# Side chains at an interface: a minibinder for a Microvirga phosphopantetheinyl transferase

The target is a 4'-phosphopantetheinyl transferase superfamily protein from Microvirga, possibly one domain of it: MLELPTRHVHLWCLTMDCSPFDLAFWASLLCADERVRADRLRHQRDRRFFIWYRGNVRRILASYCGSAPQALRFRTGRFGKPELADPFDMHQLRFSISHSGNRLAIAIVRASEVGVDIEQIRPMPDLPDLVDSVFSGREQSLFRSLEESSRLPTFFSVWAQKEAYLKARGLGLNRPPRDIDVGLFPVEGAGLIRDGWDSSATKQWSLMAWPPVQSYATALAVEGQHWRIDHMAEDSLPL

The starting binder is a 69-residue miniprotein: MTLQELAQEIYDTIKEYPGEPLVPYLYDLMRKAEEAGVDSDEAVEMVIEALKDDPDVDPEVIELLRAFL

The predicted pose of the binder on its target:
Amino acid sequence: MLELPTRHVHLWCLTMDCSPFDLAFWASLLCADERVRADRLRHQRDRRFFIWYRGNVRRILASYCGSAPQALRFRTGRFGKPELADPFDMHQLRFSISHSGNRLAIAIVRASEVGVDIEQIRPMPDLPDLVDSVFSGREQSLFRSLEESSRLPTFFSVWAQKEAYLKARGLGLNRPPRDIDVGLFPVEGAGLIRDGWDSSATKQWSLMAWPPVQSYATALAVEGQHWRIDHMAEDSLPL
Amino acid sequence: MTLQELAQEIYDTIKEYPGEPLVPYLYDLMRKAEEAGVDSDEAVEMVIEALKDDPDVDPEVIELLRAFL
């Protein structure tokens, strides 16, 4: 059973490298309803990724609960955020899941709110329009001053930070992201600079980002301050 | 822009770019709808109804659309 100390966030970043023999293992970790969902997916690539990512979510969370992966029960929280259901909510685990491309990010914390976002950095044909819609005025001004090669990675870092923060807050998506200011990492340090809806937010929330790994941007938001982020490895899991 | 045009653009974005970062594109569409005086909530409801039983659409996308409401 994995320990999750107070004031620690466990951050799992996994890449799908799944052989056909491994897929049967991951499928064995799913509940019946998830196996039905997998069977309904028409494209084999989507089905393989679903089995792999759901299997890992279950294996990882079960390790904190001392439970079989298949036995975990989930409920849908506000705006689709998954939560552990009775009786597994007794562990007070809060978590956030994000996937993009062939990667999966899972952030886990005890008794606090958390959000994670991972984004594959890729060409965006409508990038100027997206910047107009997502970035605050301050962010847009600094973005326009960036060298061309920095623009795409910076866009995804800013978006990942905002998405992680919104997921952590559990506020839905009807709140304009341009009303939130974050650091244009890496030109600026990552972090929450301003929330136009909550002037106390910078004191009450931690927001972090990391340099891209293999063209993926990752950001993490957690309620409170003074967190230690433990970057978990797959070999940290019990079999 | 009309209500039907907005709903069609949301639908096409989801179908054309499955599993990609949809949320920035959806915010852009919502901003354009607001500028045009179009009811974006109604368009989102139309798209949810059109997609709710599509097996190639991840249920998380349906929940994402509901998060805009």
């Amino acid at each position: 059973m994995l320990e999750l100390p107070t004031r620690h966030v466990h951050l799992w970043c996994l890449t799908m490298d799944c052989s056909p023999f491994d897929l049967a293992f991951w499928a064995s970790l799913l509940c019946a309803d998830e196996r039905v969902r997998a069977d309904r997916l028409r494209h084999q690539r989507d089905r393989r990724f679903f089995i792999w990512y759901r299997g890992n979510v279950r294996r990882i969370l079960a390790s904190y609960c001392g439970s079989a992966p298949q036995a975990l029960r989930f409920r849908t929280g506000r705006f689709g955020k998954p939560e552990l259901a009775d009786p597994f909510d007794m562990h007070q685990l809060r978590f956030s899941i994000s996937h993009s491309g062939n990667r999966l990010a899972i952030a886990i914390v005890r008794a606090s709110e958390v959000g994670v976002d991972i984004e594959q950095i890729r060409p965006m044909p409508d990038l100027p329009d997206l910047v107009d819609s997502v970035f605050s005025g301050r962010e847009q001004s600094l973005f326009r001053s960036l060298e061309e090669s920095s623009r795409l990675p910076t866009f995804f870092s800013v978006w990942a930070q905002k998405e992680a923060y919104l997921k952590a807050r559990g506020l839905g998506l009807n709140r304009p992201p341009r009303d939130i200011d974050v650091g244009l990492f890496p030109v600026e340090g990552a972090g929450l600079i301003r929330d136009g809806w909550d002037s106390s937010a910078t004191k009450q929330w931690s927001l972090m980002a990391w340099p891209p790994v293999q063209s993926y941007a990752t950001a993490l938001a957690v309620e409170g301050q003074h967190w230690r982020i433990d970057h978990m490895a797959e070999d940290s899991l019990p079999l | 822009m009309t209500l039907q045009e907005l709903a069609q653009e949301i639908y096409d974005t989801i179908k054309e770019y499955p599993g990609e970062p949809l949320v920035p594109y959806l915010y852009d569409l919502m901003r354009k709808a607001e500028e045009a005086g179009v009811d974006s909530d109604e368009a989102v409801e139309m798209v949810i109804e059109a997609l709710k039983d599509d097996p190639d659409v991840d249920p998380e996308v349906i929940e994402l659309l509901r998060a805009f409401l």

The target's site has a hydrophobic patch that includes M124, P125, L130, F155, F156, W159 and L173. Polar residues accompany it, among them D129, S133, E163 and a set of arginines. The binder's second helix and the loop before it cover the patch, while its fourth helix and the preceding loop reach toward target R37, R42 and Y53.

All structures here are predictions, and every change in binding is computed from them, not measured. Each candidate is compared with its parent, the best design up to that point. Replacements are always in the binder.

## P to D at position 24, R to M at position 31

Both residues sit in the second helix. P24 rests against target L130, F155 and W159, and R31 hydrogen-bonds to target S133.

Computed binding goes down sharply, and the parent stays. The candidate has no reliable placement on the target. Burying a carboxylate among hydrophobic groups is probably costly, and methionine cannot replace arginine's hydrogen bond, but the two effects cannot be separated.

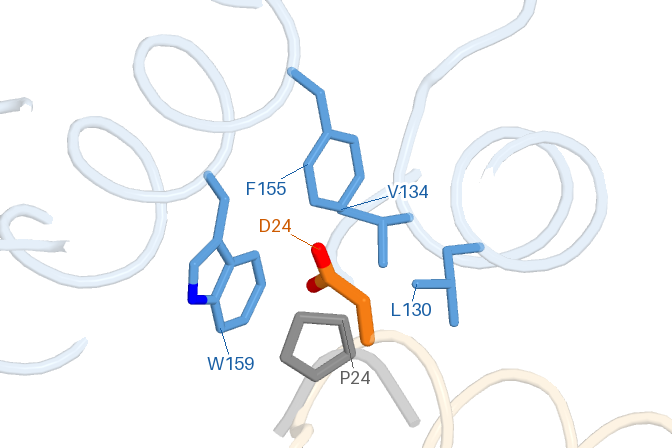
P to D at position 24, laid onto the parent's pose, with the old side chain gray, the new one orange and target L130, V134, F155 and W159 blue. Throughout, dashed lines are the polar contacts of just the one model drawn; a bond that most other predictions lack is treated as absent in the text.

## E to I at position 20, V to K at position 23, P to E at position 59

Binder E20, in the loop, forms a salt bridge with target R122. V23, in the second helix, touches target W159 and L173, and P59, in the fourth, lies against target R37.

Computed binding goes up, making this candidate the parent. Binder I20 keeps contact with R122 without the charge pair. K23 still touches W159 and L173 and adds a salt bridge to target E163, while E59 pairs with R37. Lysine plausibly suits its spot because it offers both a hydrocarbon stem and a charged tip, though the gain belongs to the three replacements together.

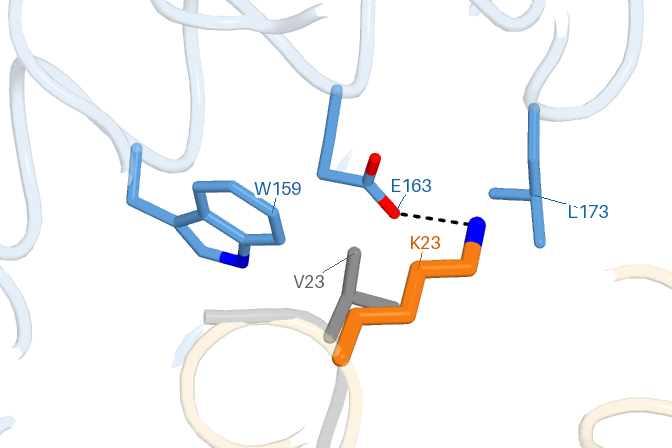
V to K at position 23, with target W159, E163 and L173.

## Y to R at position 27

Binder Y27, in the second helix, nestles against target V134, W159 and P177.

The result is a steep fall in computed binding, and the tyrosine stays. No dependable pose emerges. Arginine probably cannot match a broad ring's fit to this nonpolar surface, and it would bring positive charge near target R175.

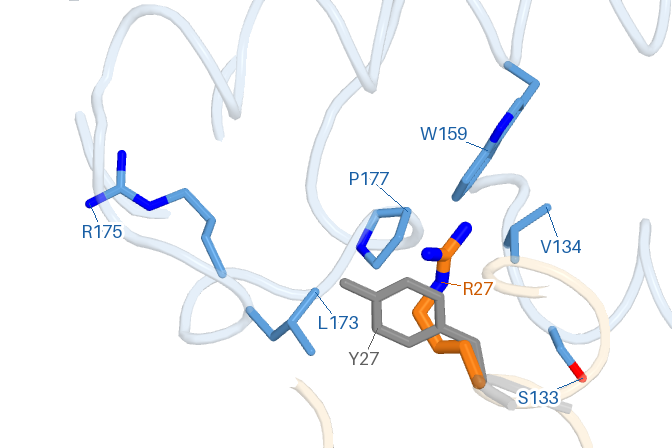
Y to R at position 27, laid onto the parent's pose, with target V134, W159, L173, R175 and P177.

## K to R at position 32, E to H at position 60

Binder K32, in the second helix, pairs with target D129. E60, in the fourth, pairs with target R37 and hydrogen-bonds to Y53.

Computed binding goes down, so neither replacement is kept. Neither R32 nor H60 holds a lasting contact with the target, and either loss could account for the decline. Preserving a charge, as arginine does here, does not guarantee preserving a salt bridge.

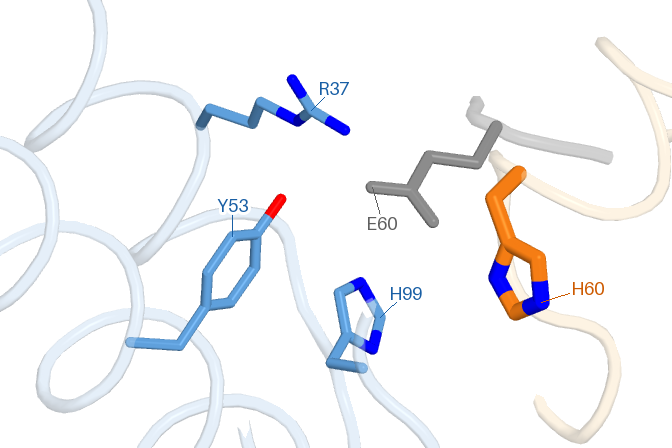
E to H at position 60, with target R37, Y53 and H99.

## R to F at position 31

Binder R31 hydrogen-bonds to target S133, but it also lies near the like charge of target R178.

With phenylalanine, computed binding goes down and the parent stands. The ring leans on R178 and gives up S133. This single replacement suggests that the S133 interaction is worth more than relief from the nearby positive charge.

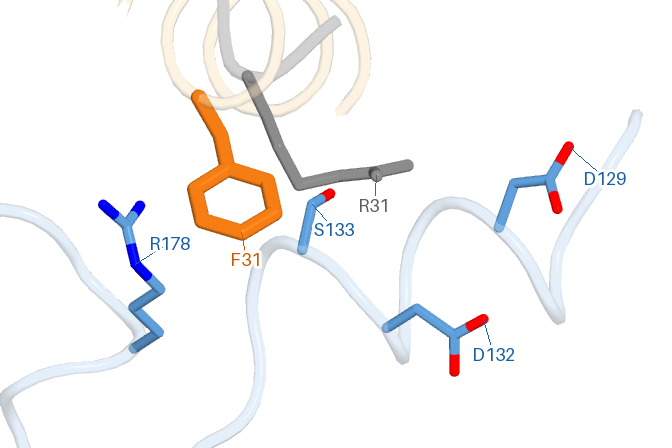
R to F at position 31, with target D129, D132, S133 and R178.

## E to K at position 34

Binder E34, in the second helix, has no persistent contact with the target.

Reversing its charge sends computed binding up, and K34 is carried forward. The lysine makes no steady contact either. Elsewhere, binder I20 meets target P125, E60 gains a hydrogen bond to target H99, and the backbone hydrogen bond to target R122 passes from binder G19 to P18. The effect seems indirect, and the contacts leave its cause open.

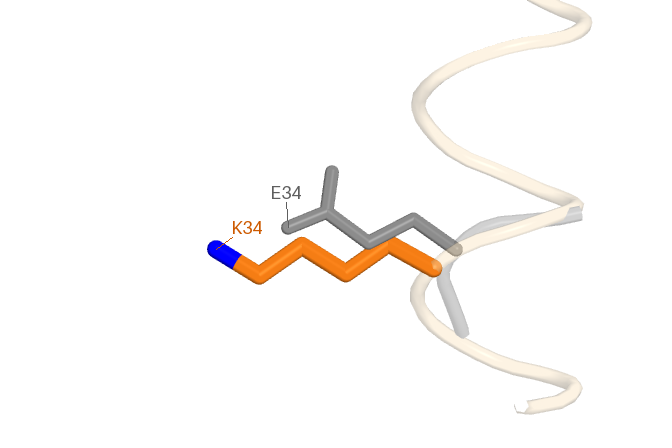
E to K at position 34, with no target residue close enough to draw.

## D to L at position 28, E to Q at position 59

Binder D28, in the second helix, touches target D129 and L130 and hydrogen-bonds to S133. In this parent, E59 only grazes target R40.

Computed binding goes down, and both acids remain. Binder L28 keeps the same neighbors and hydrogen-bonds to S133 through backbone, while Q59 just brushes R37 and R40. Removing the like-charge pairing with D129 looks attractive, but the candidate also loses a polar side chain beside S133 and a negative charge near the arginines. Either may matter.

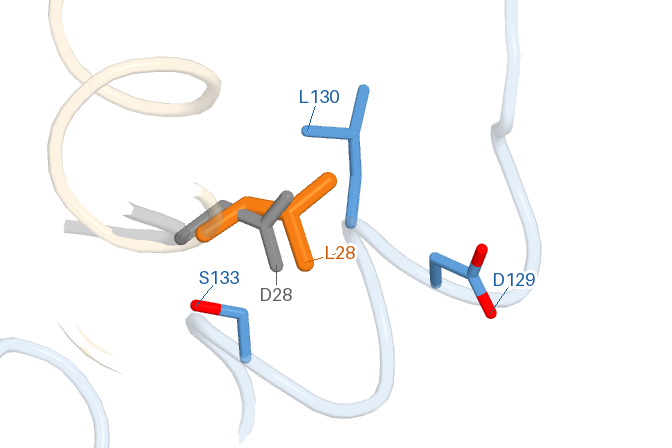
D to L at position 28, with target D129, L130 and S133.

## G to F at position 19, K to N at position 23, E to Y at position 63

Binder G19, in the loop, lightly touches target R122. K23 lies along target W159 and L173 and pairs with E163. E63, in the fourth helix, pairs with target R37.

Computed binding goes down a long way, and the candidate is dropped. The binder shifts, with F19 meeting target D46 and Y63 meeting target F79, G80 and K81. N23 keeps W159 and hydrogen-bonds to E163, but no longer reaches L173. Lost salt bridges and added bulk may both contribute.

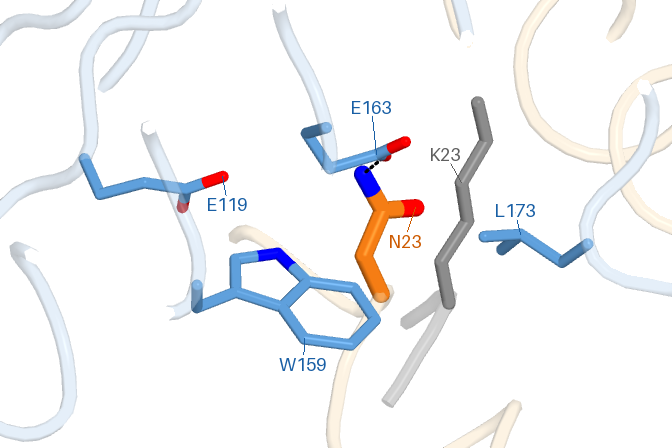
K to N at position 23, with target E119, W159, E163 and L173.

## F to N at position 68

Binder F68, in the fourth helix, lies against target L173.

This replacement brings computed binding down, so F68 stays. N68 still touches L173 and even hydrogen-bonds to its backbone. A small amide likely covers leucine less well than a ring does, and the new bond apparently fails to compensate.

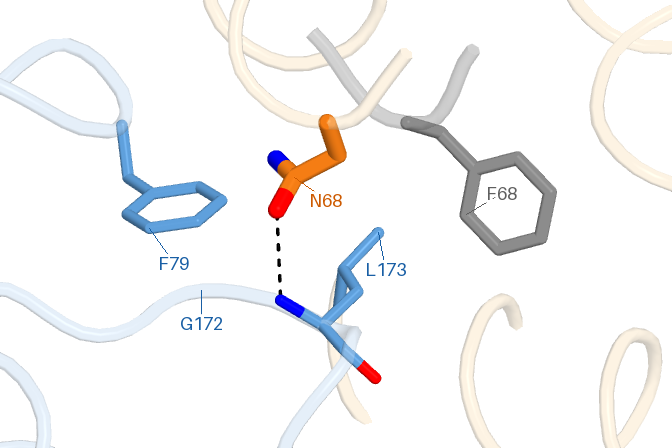
F to N at position 68, with target F79, G172 and L173.

## D to Y at position 56

Binder D56, in the loop before the fourth helix, forms a salt bridge with target R42.

Computed binding goes down, leaving the parent unchanged. Y56 rests against R42 and H43 but has no charge to offer. This basic corner of the target seems to prefer a carboxylate to a larger contact surface.

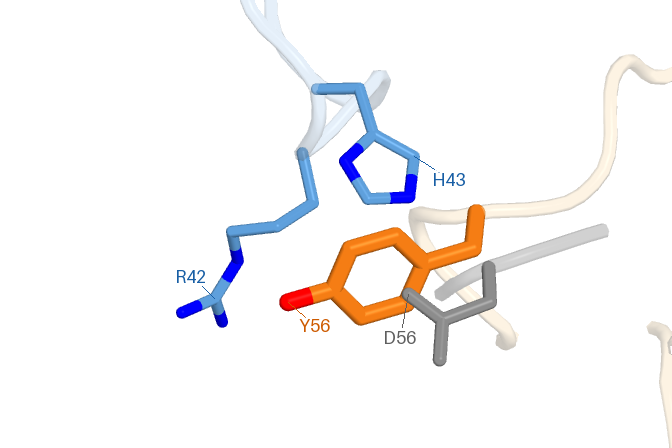
D to Y at position 56, with target R42 and H43.

## P to L at position 24, R to I at position 31

Binder P24 sits against target L130, F155 and W159, and R31 hydrogen-bonds to target S133.

A large drop in computed binding follows, and the pair is discarded. L24 touches the same residues as proline, while I31 meets S133 and R178 without a hydrogen bond. That lost bond probably contributes. Leucine may also fit less well than compact proline, since having the same neighbors need not mean having the same fit.

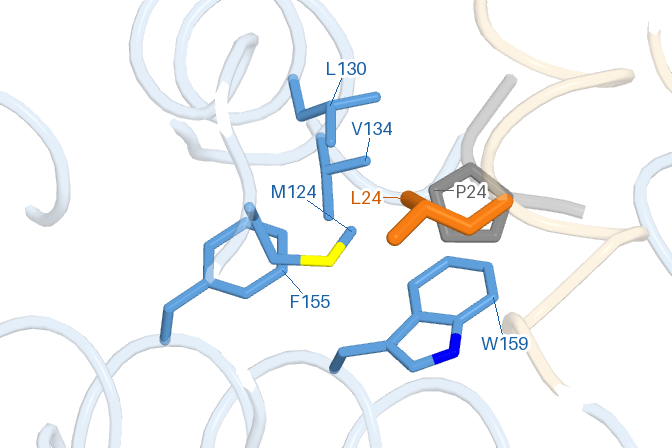
P to L at position 24, with target M124, L130, V134, F155 and W159.

## Y to P at position 17, R to E at position 31

Binder Y17, in the loop, touches target P125, and R31 again starts bonded to target S133.

Computed binding goes down steeply, and the parent is retained. P17 has no stable contact, E31 scarcely reaches S133, and binder Y25 loses its hold on P125. Glutamate may be unwelcome near target D129 and D132, and proline may distort the loop.

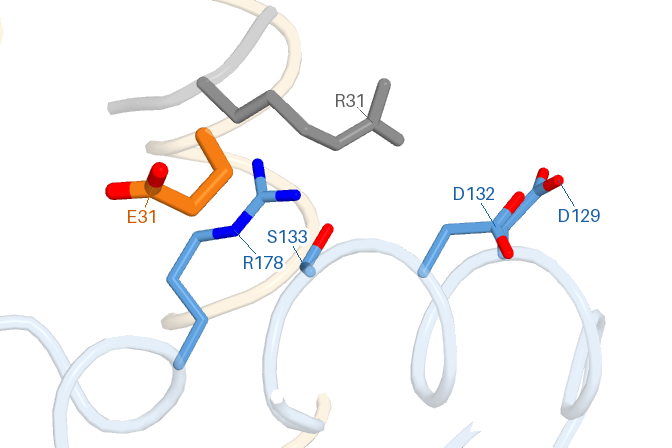
R to E at position 31, with target D129, D132, S133 and R178.

## Y to R at position 17, E to H at position 60

Binder Y17 contacts target P125, while E60 hydrogen-bonds to target Y53 and H99.

Here computed binding goes down by a wide margin, so neither is adopted. R17 finds a salt bridge with target D126, but H60 again makes no sustained contact. Losing the glutamate's hydrogen bonds is a plausible cause, although the arginine may add a cost of its own.

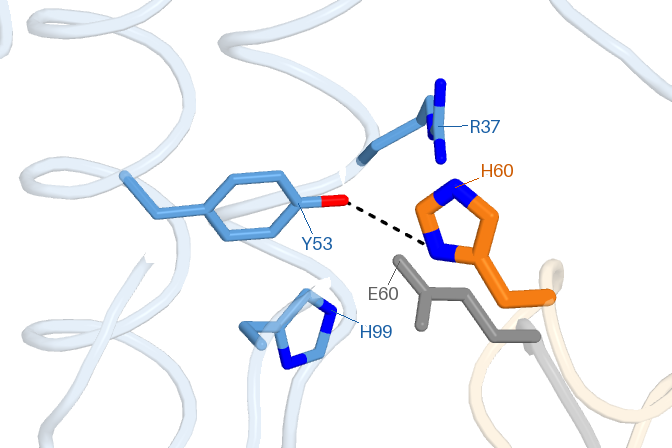
E to H at position 60, with target R37, Y53 and H99.

## Y to N at position 17

This candidate changes only binder Y17, the ring beside target P125.

Computed binding holds about level, and the parent keeps its place. N17 only skims P125, so the ring's contact appears dispensable. The earlier declines involving this position more likely reflect the accompanying replacements, or the particular chemistry of proline and arginine.

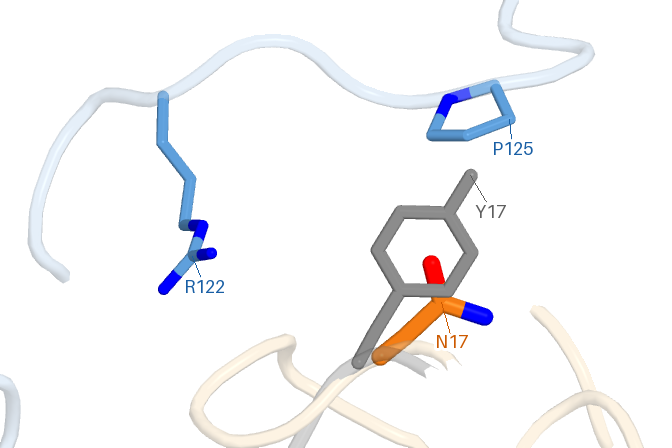
Y to N at position 17, with target R122 and P125.

## D to N at position 41, A to V at position 43

Binder D41 and A43 lie in the third helix, and neither regularly touches the target.

Computed binding goes up, and this candidate becomes the parent. The new residues also stay clear of the interface. Binder P21 gains contact with target E119, and Y27 gains a hydrogen bond to the backbone of target G172 while losing V134. A subtle adjustment of the fold is possible, but the contacts do not establish a cause.

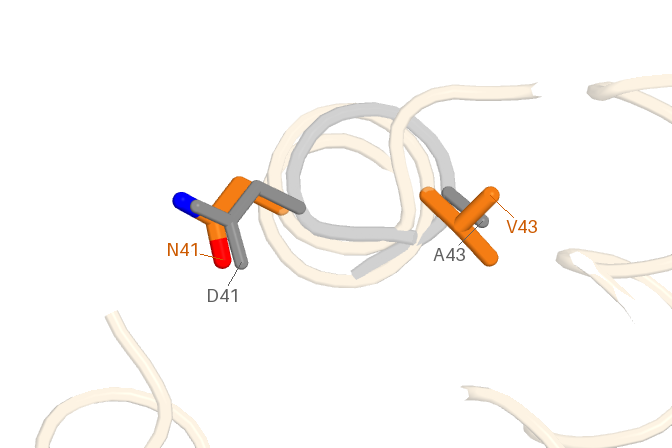
D to N at position 41 and A to V at position 43, with no target residue near enough to show.

## P to F at position 21

Binder P21, just before the second helix, tucks against target E119, M124 and F156.

Phenylalanine drives computed binding far down, and proline is kept. The complex cannot be modelled with confidence. The larger ring probably overfills this space, and the loop may also miss proline's rigidity.

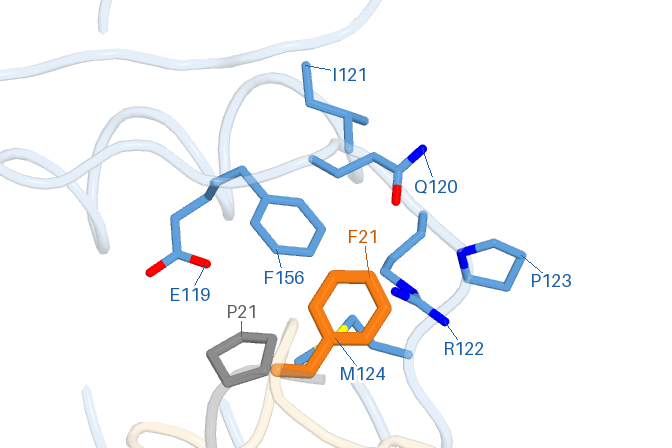
P to F at position 21, laid onto the parent's pose, with target E119, R122, M124 and F156.

## K to W at position 32, E to D at position 60

Binder K32 pairs with target D129, and E60 hydrogen-bonds to target Y53 and H99.

Computed binding goes down, and the parent remains. W32 makes only glancing contact with D129. D60 pairs with target R37 in place of Y53 and H99, perhaps because aspartate is too short to reach them. Either change could explain the decline.

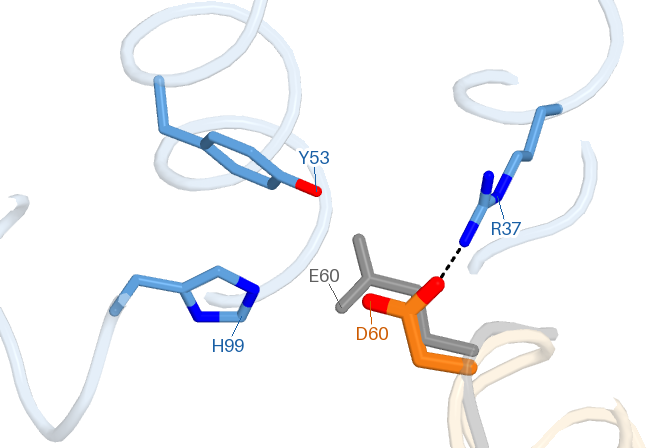
E to D at position 60, with target R37, Y53 and H99.

## The resulting design and what the target wants

The best design overall carries I20, K23, K34, N41, V43 and E59: MTLQELAQEIYDTIKEYPGIPLKPYLYDLMRKAKEAGVDSNEVVEMVIEALKDDPDVDEEVIELLRAFL

Its computed binding is far above that of the starting binder, and its interface is predicted with confidence.

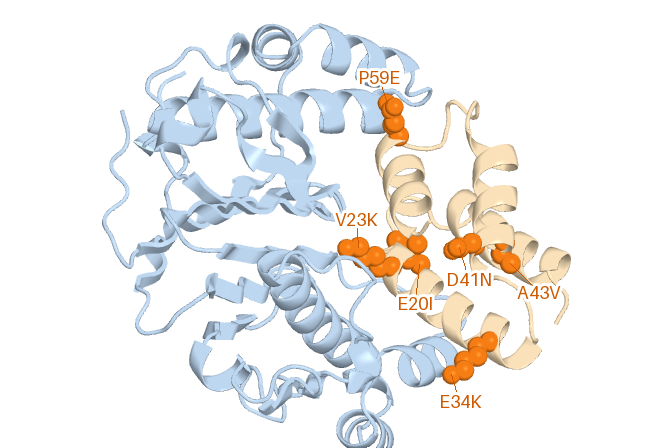
The final complex, with the target pale blue, the binder pale orange and side chains that differ from the start as orange spheres.

At the hydrophobic patch, the predictions favor close-fitting side chains on the binder: compact proline at 21 against target M124 and F156, tyrosine at 27 against W159 and P177, and phenylalanine at 68 against L173. Single replacements support each of these. Proline at 24 and lysine at 23, which reaches past W159 to target E163, are also favored, though only on evidence from combined changes.

Around the patch, the predictions favor specific polar partners. The clearest are binder R31 for target S133 and binder D56 for target R42. Less certain are binder D28 for S133, K32 for D129, E59 for R37, and E60 for Y53 and H99. Position 17 tolerates asparagine, and changes away from the interface, at 34 and jointly at 41 and 43, raise computed binding for unclear reasons.

The predictions argue against adding bulk at 21, putting charge into the hydrophobic patch without a partner, and trading an established salt bridge or hydrogen bond for nonpolar contact alone.